# Tuning a nanobody against a GIY-YIG nuclease family protein

The target is a GIY-YIG nuclease family protein from Gammaproteobacteria: MNISLARLDAREKWSVYLILASDTSLYCGITNDVERRFKQHQTGKGAKYFRGRQPVKVAWQLNNLTHRQAAAIEPKIKKLSRKRKCQLVNQQSNYSELEQILATK

The starting nanobody, numbered sequentially along its chain, is: QVQLVESGGGLVQAGGSLRLSCAASGSSLSTPIVGWYRQAPGKQRELVAAILNPGQTYYADSVKGRFTLSRDNAKNTVYLQMNSLKPEDTAVYYCNVIFDGNYWGQGTQVTVSS

Predicted complex (target, then binder):
């Protein structure tokens, strides 16, 4: 086993994601386990945002980030317009494409 | 300005099929998130199905396997094919589009008789 590969997996477990909500909004968050976090949102154990909204689907996610990377990206995505968030979803943007979207504002 | 027109509703016997259409003007439907919602009398409006991109669709558990979304980009139209209809599917069906704003159609009535 390559020790470098094992450490890389342990360090890069974070994701940033957009969830489509029942009111048509797109909710941004970060987590180290998207499936578990989605279930928490569904069952009332997650964000307050979902107290009056049902989480419908993880519409987009960007995986294999460090916690620091995810935490830096999250506020930038939250500030995007609806159109830009929809662009992330429709294109299933990777890191490089996300960087381009963030640069053009 | 995006405007949406639903059509294809009507009266149908249980077990039958209908195909709903959502035609857009003022924007292409190929890139925005498109959803179908329904509201039965005395109930809250609920999301039935959504298409986020060609590889990402959502269906409510109550319709999964019976309803299918599709797009016709040439006609700027999204379709909801509804098969094996049940009386519980009776509702006004609304098309919703998320683009630079949040747009709704006027709705089309679907009535399923036993």
């Amino acid at each position: 086993m390559n020790i470098s590969l094992a450490r890389l997996d342990a360090r890069e477990k974070w994701s940033v994601y957009l969830i489509l909500a029942s009111d048509t909004s797109l909710y941004c968050g970060i987590t180290n386990d998207v499936e578990r976090r989605f279930k928490q949102h569904q069952t009332g154990k997650g964000a307050k945002y979902f107290r009056g909204r049902q989480p419908v689907k993880v519409a987009w996610q960007l995986n294999n980030l460090t916690h620091r990377q995810a935490a830096a990206i999250e506020p930038k995505i939250k500030k995007l317009s609806r159109k830009r968030k929809c662009q992330l979803v429709n294109q299933q943007s990777n890191y490089s494409e996300l960087e381009q979207i963030l640069a053009t504002k | 300005q995006v405007q949406l027109v639903e059509s294809g509703g009507g009266l149908v016997q249980a077990g039958g099929s209908l195909r709903l259409s959502c035609a857009a003007s003022g924007s292409s439907l190929s890139t925005p998130i498109v959803g179908w919602y329904r509201q039965a009398p005395g109930k809250q409006r609920e999301l039935v199905a959504a298409i986020l991109n060609p590889g990402q669709t959502y269906y409510a558990d109550s319709v999964k396997g019976r309803f299918t979304l599709s797009r016709d980009n040439a006609k700027n139209t999204v379709y909801l094919q509804m098969n094996s209809l049940k009386p519980e599917d009776t509702a006004v069906y609304y098309c919703n589009v998320i683009f630079d704003g949040n747009y709704w159609g006027q709705g089309t009535q679907v009535t399923v008789s036993s």

Every structure and every effect on binding described here is a computer prediction, not a measurement.

## 1. Pro32Ile

If we introduce Pro32Ile in the binder's CDR1, does predicted binding go down? Yes, it drops. Isoleucine frees the backbone from proline's ring and adds a branched hydrophobic group, but neither the starting design nor this variant docks convincingly, so contacts cannot explain the drop. The starting design remains the current lead.

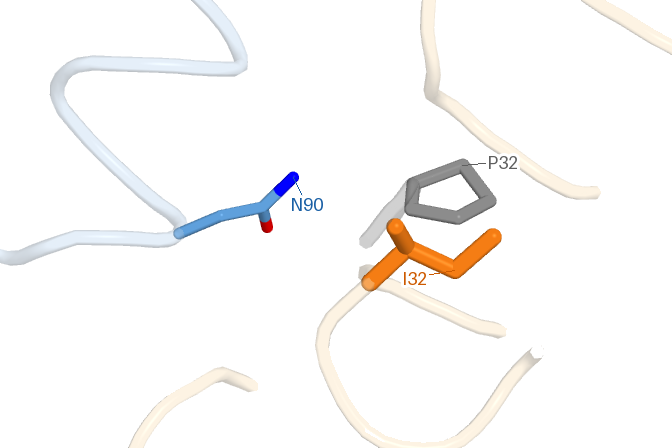
Pro32Ile near the target's Asn90, with the old side chain in gray, the new one in orange and the target in blue. Dashes in these pictures mark polar contacts in a single prediction; the discussion ignores those that don't recur across predictions.

## 2. Leu52Tyr

Does the Leu52Tyr variant, altered in CDR2, outperform the current lead in predicted binding? No, it underperforms. With a reliable placement for neither design, we cannot say what the larger aromatic side chain meets. Leu52 stays.

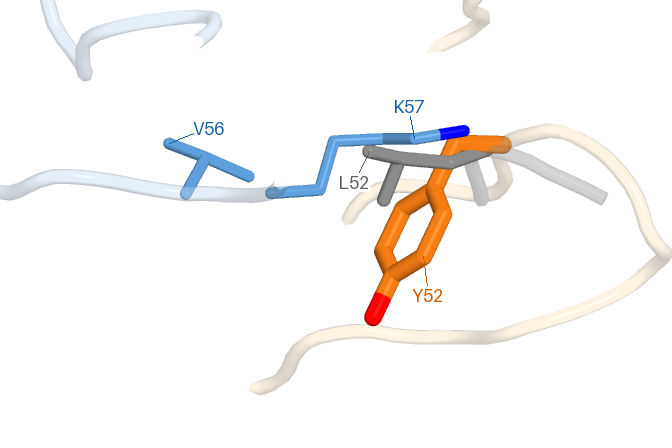
Leu52Tyr beside the target's Val56 and Lys57, with the old binder overlaid on the new pose.

## 3. Ile98Lys

Does Ile98Lys, in CDR3, gain or lose predicted affinity? It gains a great deal. The binder now settles into a defined position. Lys98 hydrogen-bonds to the backbone of the target's Asp23, rests against the target's Arg82, and uses its own backbone to hydrogen-bond to that arginine.

Lysine offers a long hydrocarbon stem and an amino tip that can donate a hydrogen bond. Isoleucine lacks that reach and polarity, which probably explains the difference. This variant becomes the current lead.

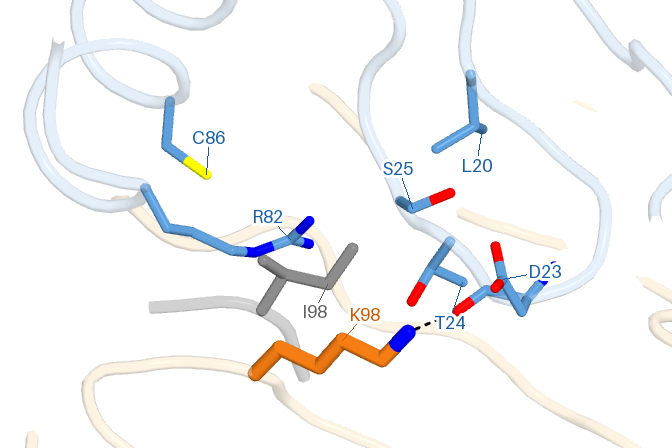
Ile98Lys among the target's Leu20, Asp23, Thr24, Ser25, Arg82 and Cys86.

## 4. Ile33Met

What is Ile33Met, in CDR1, expected to do to the interaction? It loosens it sharply. The binder's Ile33 sits against a hydrophobic patch made of the target's Leu20, Leu26 and Cys86, and with methionine the docking becomes uncertain. Both side chains are nonpolar, so the patch may favor a compact, branched shape over a long, flexible one. Ile33 is kept.

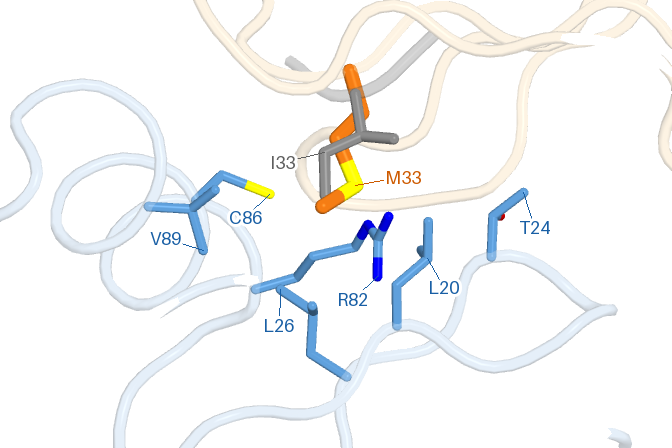
Ile33Met with the target's Leu20, Leu26, Cys86 and neighboring residues.

## 5. Lys98Trp

In predicted binding, is Lys98Trp an improvement or a regression? A large regression. The binder's Lys98 links the target's Asp23 backbone and Arg82, whereas the tryptophan variant finds no dependable binding position. A broad, rigid ring probably cannot put a hydrogen-bond donor where lysine's slender chain does. The current lead keeps lysine.

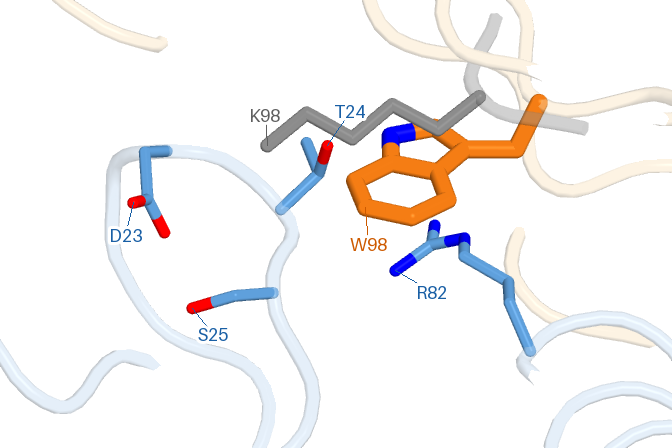
Lys98Trp near the target's Asp23, Thr24, Ser25 and Arg82, with the variant superimposed on the earlier design's pose.

## 6. Phe99Asp

Is predicted binding lower or higher after Phe99Asp in CDR3? Higher. The binder's Phe99 only grazes the target's Arg82, while Asp99 lies against the target's Lys83. No salt bridge is modelled, but a negative charge plausibly suits these basic residues better than an underused aromatic ring. The current lead now carries Lys98 and Asp99.

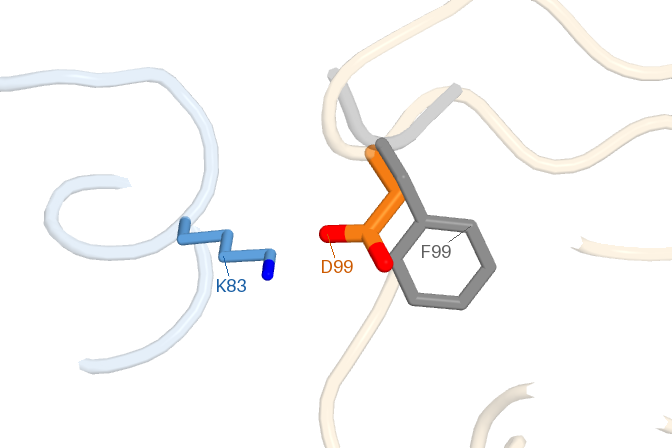
Phe99Asp next to the target's Lys83.

## 7. Asn53Gln and Asn96Ala

If we combine Asn53Gln in CDR2 with Asn96Ala in CDR3, does predicted binding fall? Yes, steeply. The binder's Asn53 hydrogen-bonds to the backbone of the target's Val89 and leans on its Asn90, while the binder's Asn96 just brushes the target's Thr24. The variant has no trustworthy placement.

Glutamine may carry the amide too far for the backbone bond, and alanine removes a polar group, but the two effects cannot be separated. Both asparagines stay.

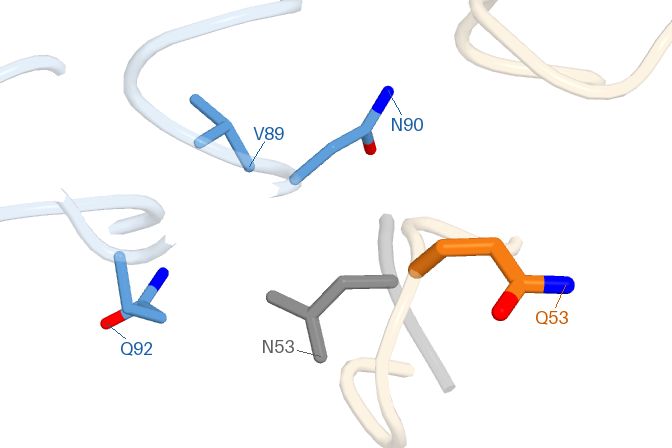
Asn53Gln beside the target's Val89, Asn90 and Gln92.

## 8. Asn53Lys

Is Asn53Lys predicted to bind better than the current lead? No, it does far worse. The binder's Lys53 touches the target's Asn90 and Gln92 but gives up the hydrogen bond to the target's Val89 backbone. The binder's nearby Gln56 also loses its bond to the target's Val58 backbone. Asparagine's short reach seems to matter here, and it is retained.

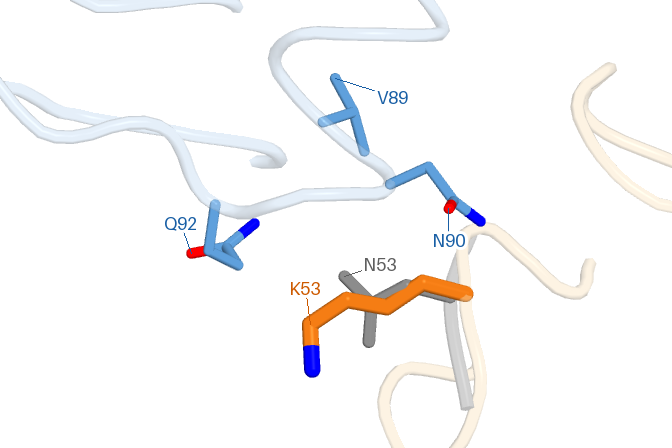
Asn53Lys with the target's Val89, Asn90 and Gln92.

## 9. Thr31Ile

Does Thr31Ile, in CDR1, gain or lose modelled affinity? Neither; affinity is about the same. The binder's Thr31 skims the target's helix at Cys86, Gln87 and Asn90, and isoleucine sits more snugly on those residues. Perhaps this partly polar surface offers little reward for extra hydrophobic contact. The current lead is unchanged.

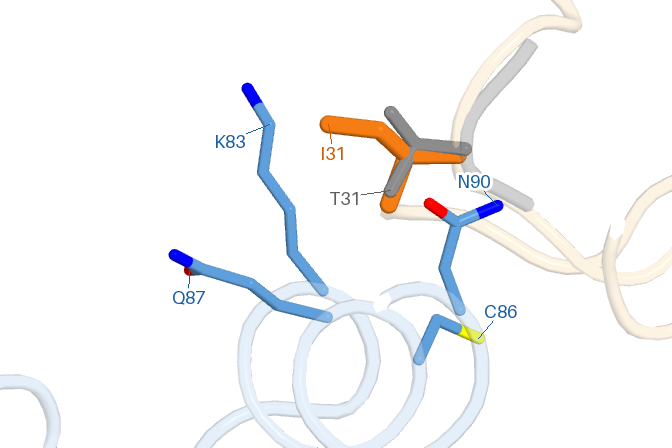
Thr31Ile facing the target's Lys83, Cys86, Gln87 and Asn90.

## 10. Ser28Asp and Thr31Ile

What do Ser28Asp and Thr31Ile, both in CDR1, do to the predicted interaction? Nothing notable; it holds. The binder's position 28 makes no lasting contact as either serine or aspartate. Its Ile31 only brushes the target's Cys86 and Asn90 this time, so the closer fit of isoleucine is not consistent. Neither mutation is carried forward.

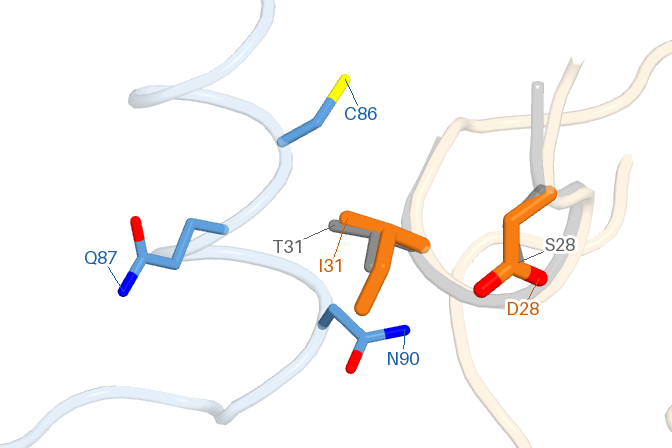
Thr31Ile and Ser28Asp, shown with the target's Cys86, Gln87 and Asn90.

## 11. Leu52Ala

Is Leu52Ala a step forward or back for predicted binding? A long step back. In the current lead, Leu52 nestles among the target's Leu20, Lys57, Ala59 and Val89, a largely hydrophobic setting to which lysine can contribute its stem. With alanine, the binder no longer docks reliably. A lone methyl group probably leaves this space unfilled, and leucine stays.

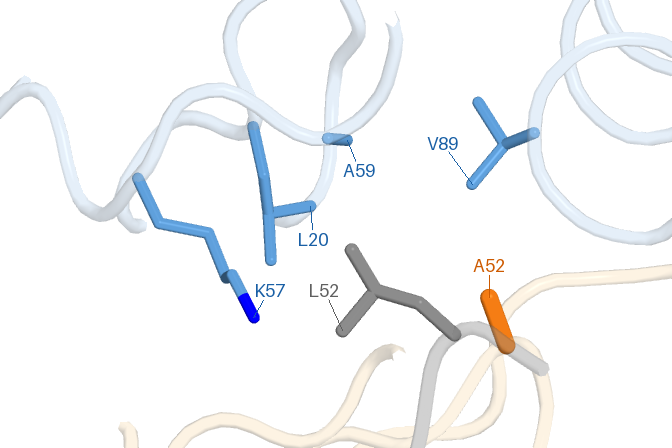
Leu52Ala amid the target's Leu20, Lys57, Ala59 and Val89.

## 12. Gln56Leu and Asp99Leu

Is computed binding lower or higher after Gln56Leu in CDR2 and Asp99Leu in CDR3? Lower. The binder's Gln56 lies along the target's Lys57 and Ala59 and hydrogen-bonds to the target's Val58 backbone and Gln92. Leu56, whose side chain cannot form such bonds, keeps only the Lys57 contact. Meanwhile, the binder's Leu99 loses aspartate's contact with the target's Lys83. Either loss could explain the decline, and both mutations are dropped.

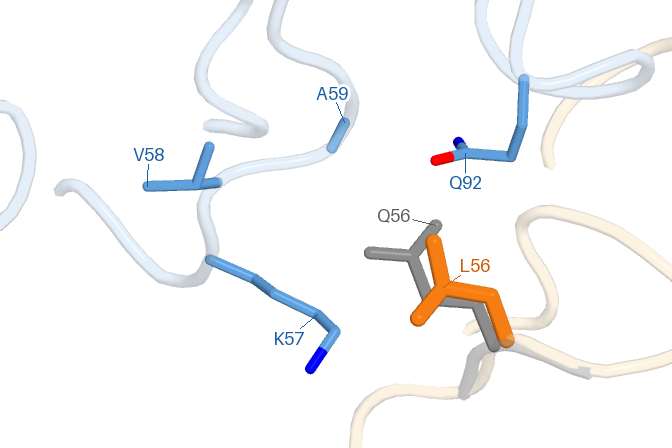
Gln56Leu beside the target's Lys57, Val58, Ala59 and Gln92.

## 13. Leu52Glu and Gln56Trp

If we put Leu52Glu and Gln56Trp into CDR2, does predicted binding go down? Yes, a long way, and the binder's placement becomes unclear. Glutamate would bring a charge to where leucine meets the target's Leu20 and Val89. Tryptophan would replace the amide that bonds to the target's Val58 backbone and Gln92 with a bulky ring. Either could be responsible, and the current lead stands.

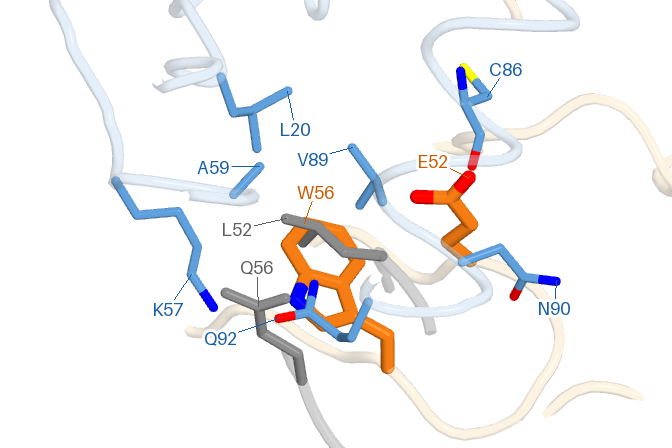
Gln56Trp and Leu52Glu with the target's Leu20, Lys57, Ala59, Val89, Gln92 and nearby residues.

## 14. Leu52Tyr

Made on the current lead, does Leu52Tyr come out ahead in predicted binding? No, it falls far behind. Leucine's fit against the target's Leu20, Lys57, Ala59 and Val89 gives way to uncertain docking. Tyrosine is probably too large or too flat for this space. Together with the alanine result, that suggests a site suited to a medium-sized aliphatic group, and Leu52 remains.

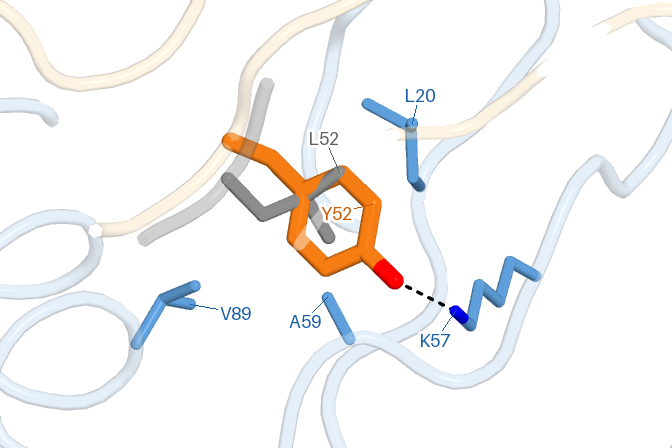
Leu52Tyr among the target's Leu20, Lys57, Ala59 and Val89.

## 15. Tyr58Ile

Does Tyr58Ile, in CDR2, gain or lose predicted affinity? It loses heavily. The binder's Tyr58 rests on the target's strand at Val56 and Lys57, while the isoleucine variant cannot be placed with confidence. An aromatic face can cover a valine and a lysine stem together, which a shorter, branched side chain may fail to do. Tyr58 is kept.

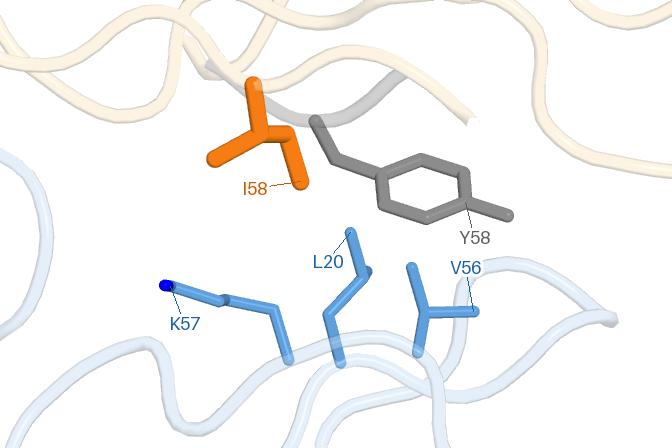
Tyr58Ile near the target's Leu20, Val56 and Lys57.

## 16. Lys98Ile

What is Lys98Ile predicted to do to the interaction? It weakens it greatly. The binder's Ile98 touches the target's Thr24 and Cys86, but the hydrogen bonds to the target's Asp23 and Arg82 disappear.

Other contacts shift too. The binder's Ile33 moves from the target's Leu20 to Val89, and its Leu47 from the target's Ser22 to Val56. Its Ser30 loses a backbone hydrogen bond to the target's Asn90, while its Asn102 gains a bond to the target's Thr24. Lys98 thus appears to hold the wider interface in register, and it stays.

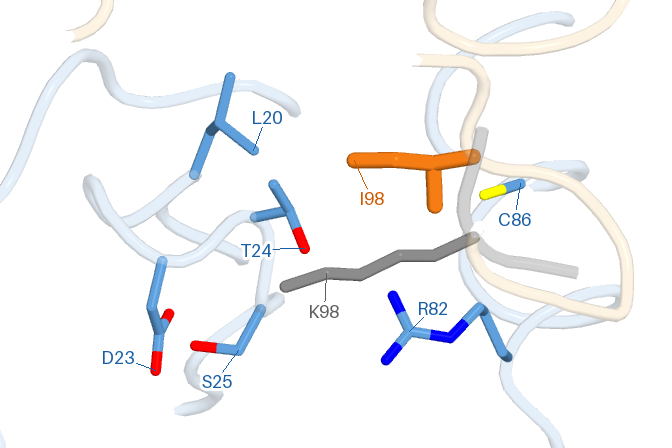
Lys98Ile with the target's Asp23, Thr24, Arg82, Cys86 and surrounding residues.

## 17. Thr31Ile and Asn102Asp

In predicted binding, is Thr31Ile in CDR1 with Asn102Asp in CDR3 an improvement or a regression? An improvement. The binder's Ile31 sits against the target's Cys86 and Asn90, which threonine only skims. Its position 102 makes no persistent contact before or after.

Since Thr31Ile alone makes little difference, the gain probably depends on Asp102, by itself or in combination. Longer-range attraction to the target's basic residues is possible, but the contacts do not show why it helps. Both mutations are adopted.

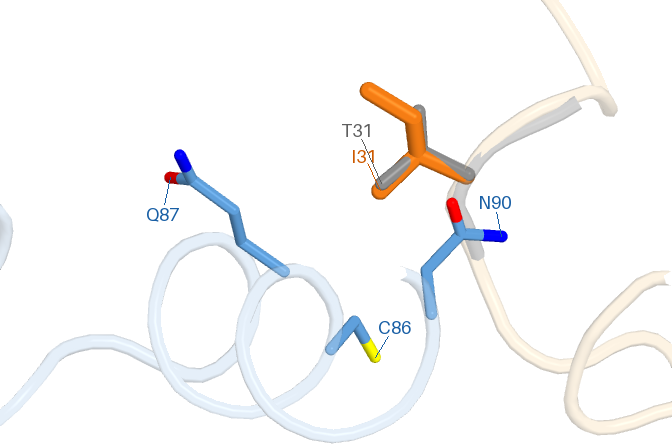
Thr31Ile beside the target's Cys86, Gln87 and Asn90.

## What the predictions favor

The best design carries Thr31Ile, Ile98Lys, Phe99Asp and Asn102Asp. It is predicted to bind far better than the starting nanobody, with moderate confidence in its modelled interface.

Its sequence is: QVQLVESGGGLVQAGGSLRLSCAASGSSLSIPIVGWYRQAPGKQRELVAAILNPGQTYYADSVKGRFTLSRDNAKNTVYLQMNSLKPEDTAVYYCNVKDDGDYWGQGTQVTVSS

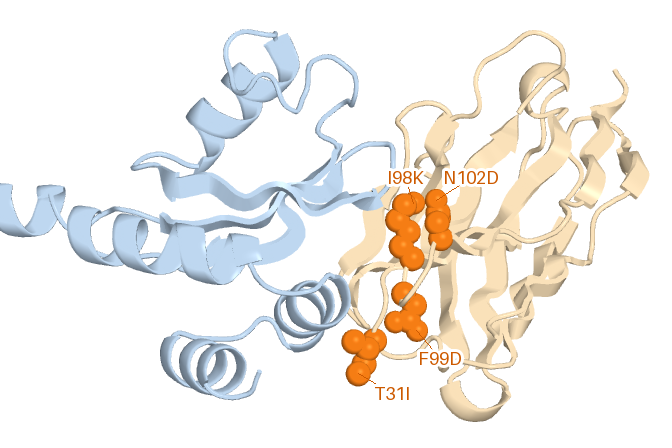
The final complex, with the target in pale blue, the binder in pale orange and the side chains that differ from the start as orange spheres.

The predictions favor a well-fitted hydrophobic center. The binder's Ile33 covers the target's Leu20, Leu26 and Cys86, and its Leu52 sits among the target's Leu20, Lys57, Ala59 and Val89. Alongside them, the binder's aromatic Tyr58 lies over the target's Val56 and Lys57.

Around that center, the favored side chains are polar and of the right length to reach the target's backbone. The binder's Lys98 bonds to the target's Asp23 backbone and, in the final design, to Thr24, while also engaging Arg82. The binder's Asn53 and Gln56 reach the target's Val89 and Val58 backbones, respectively. The binder's framework Tyr37 and Leu47 and its CDR3 Asn96 meet the target's loop from Ser22 to Thr24, although none is tested alone.

At the edges, aspartate is favored at binder position 99, near the target's Lys83, and more tentatively at 102, while 31 accepts threonine or isoleucine. The predictions argue against shrinking or enlarging the binder's Leu52, lengthening its Ile33 or Asn53, removing the ring at 58, or replacing Lys98 with a hydrophobic residue.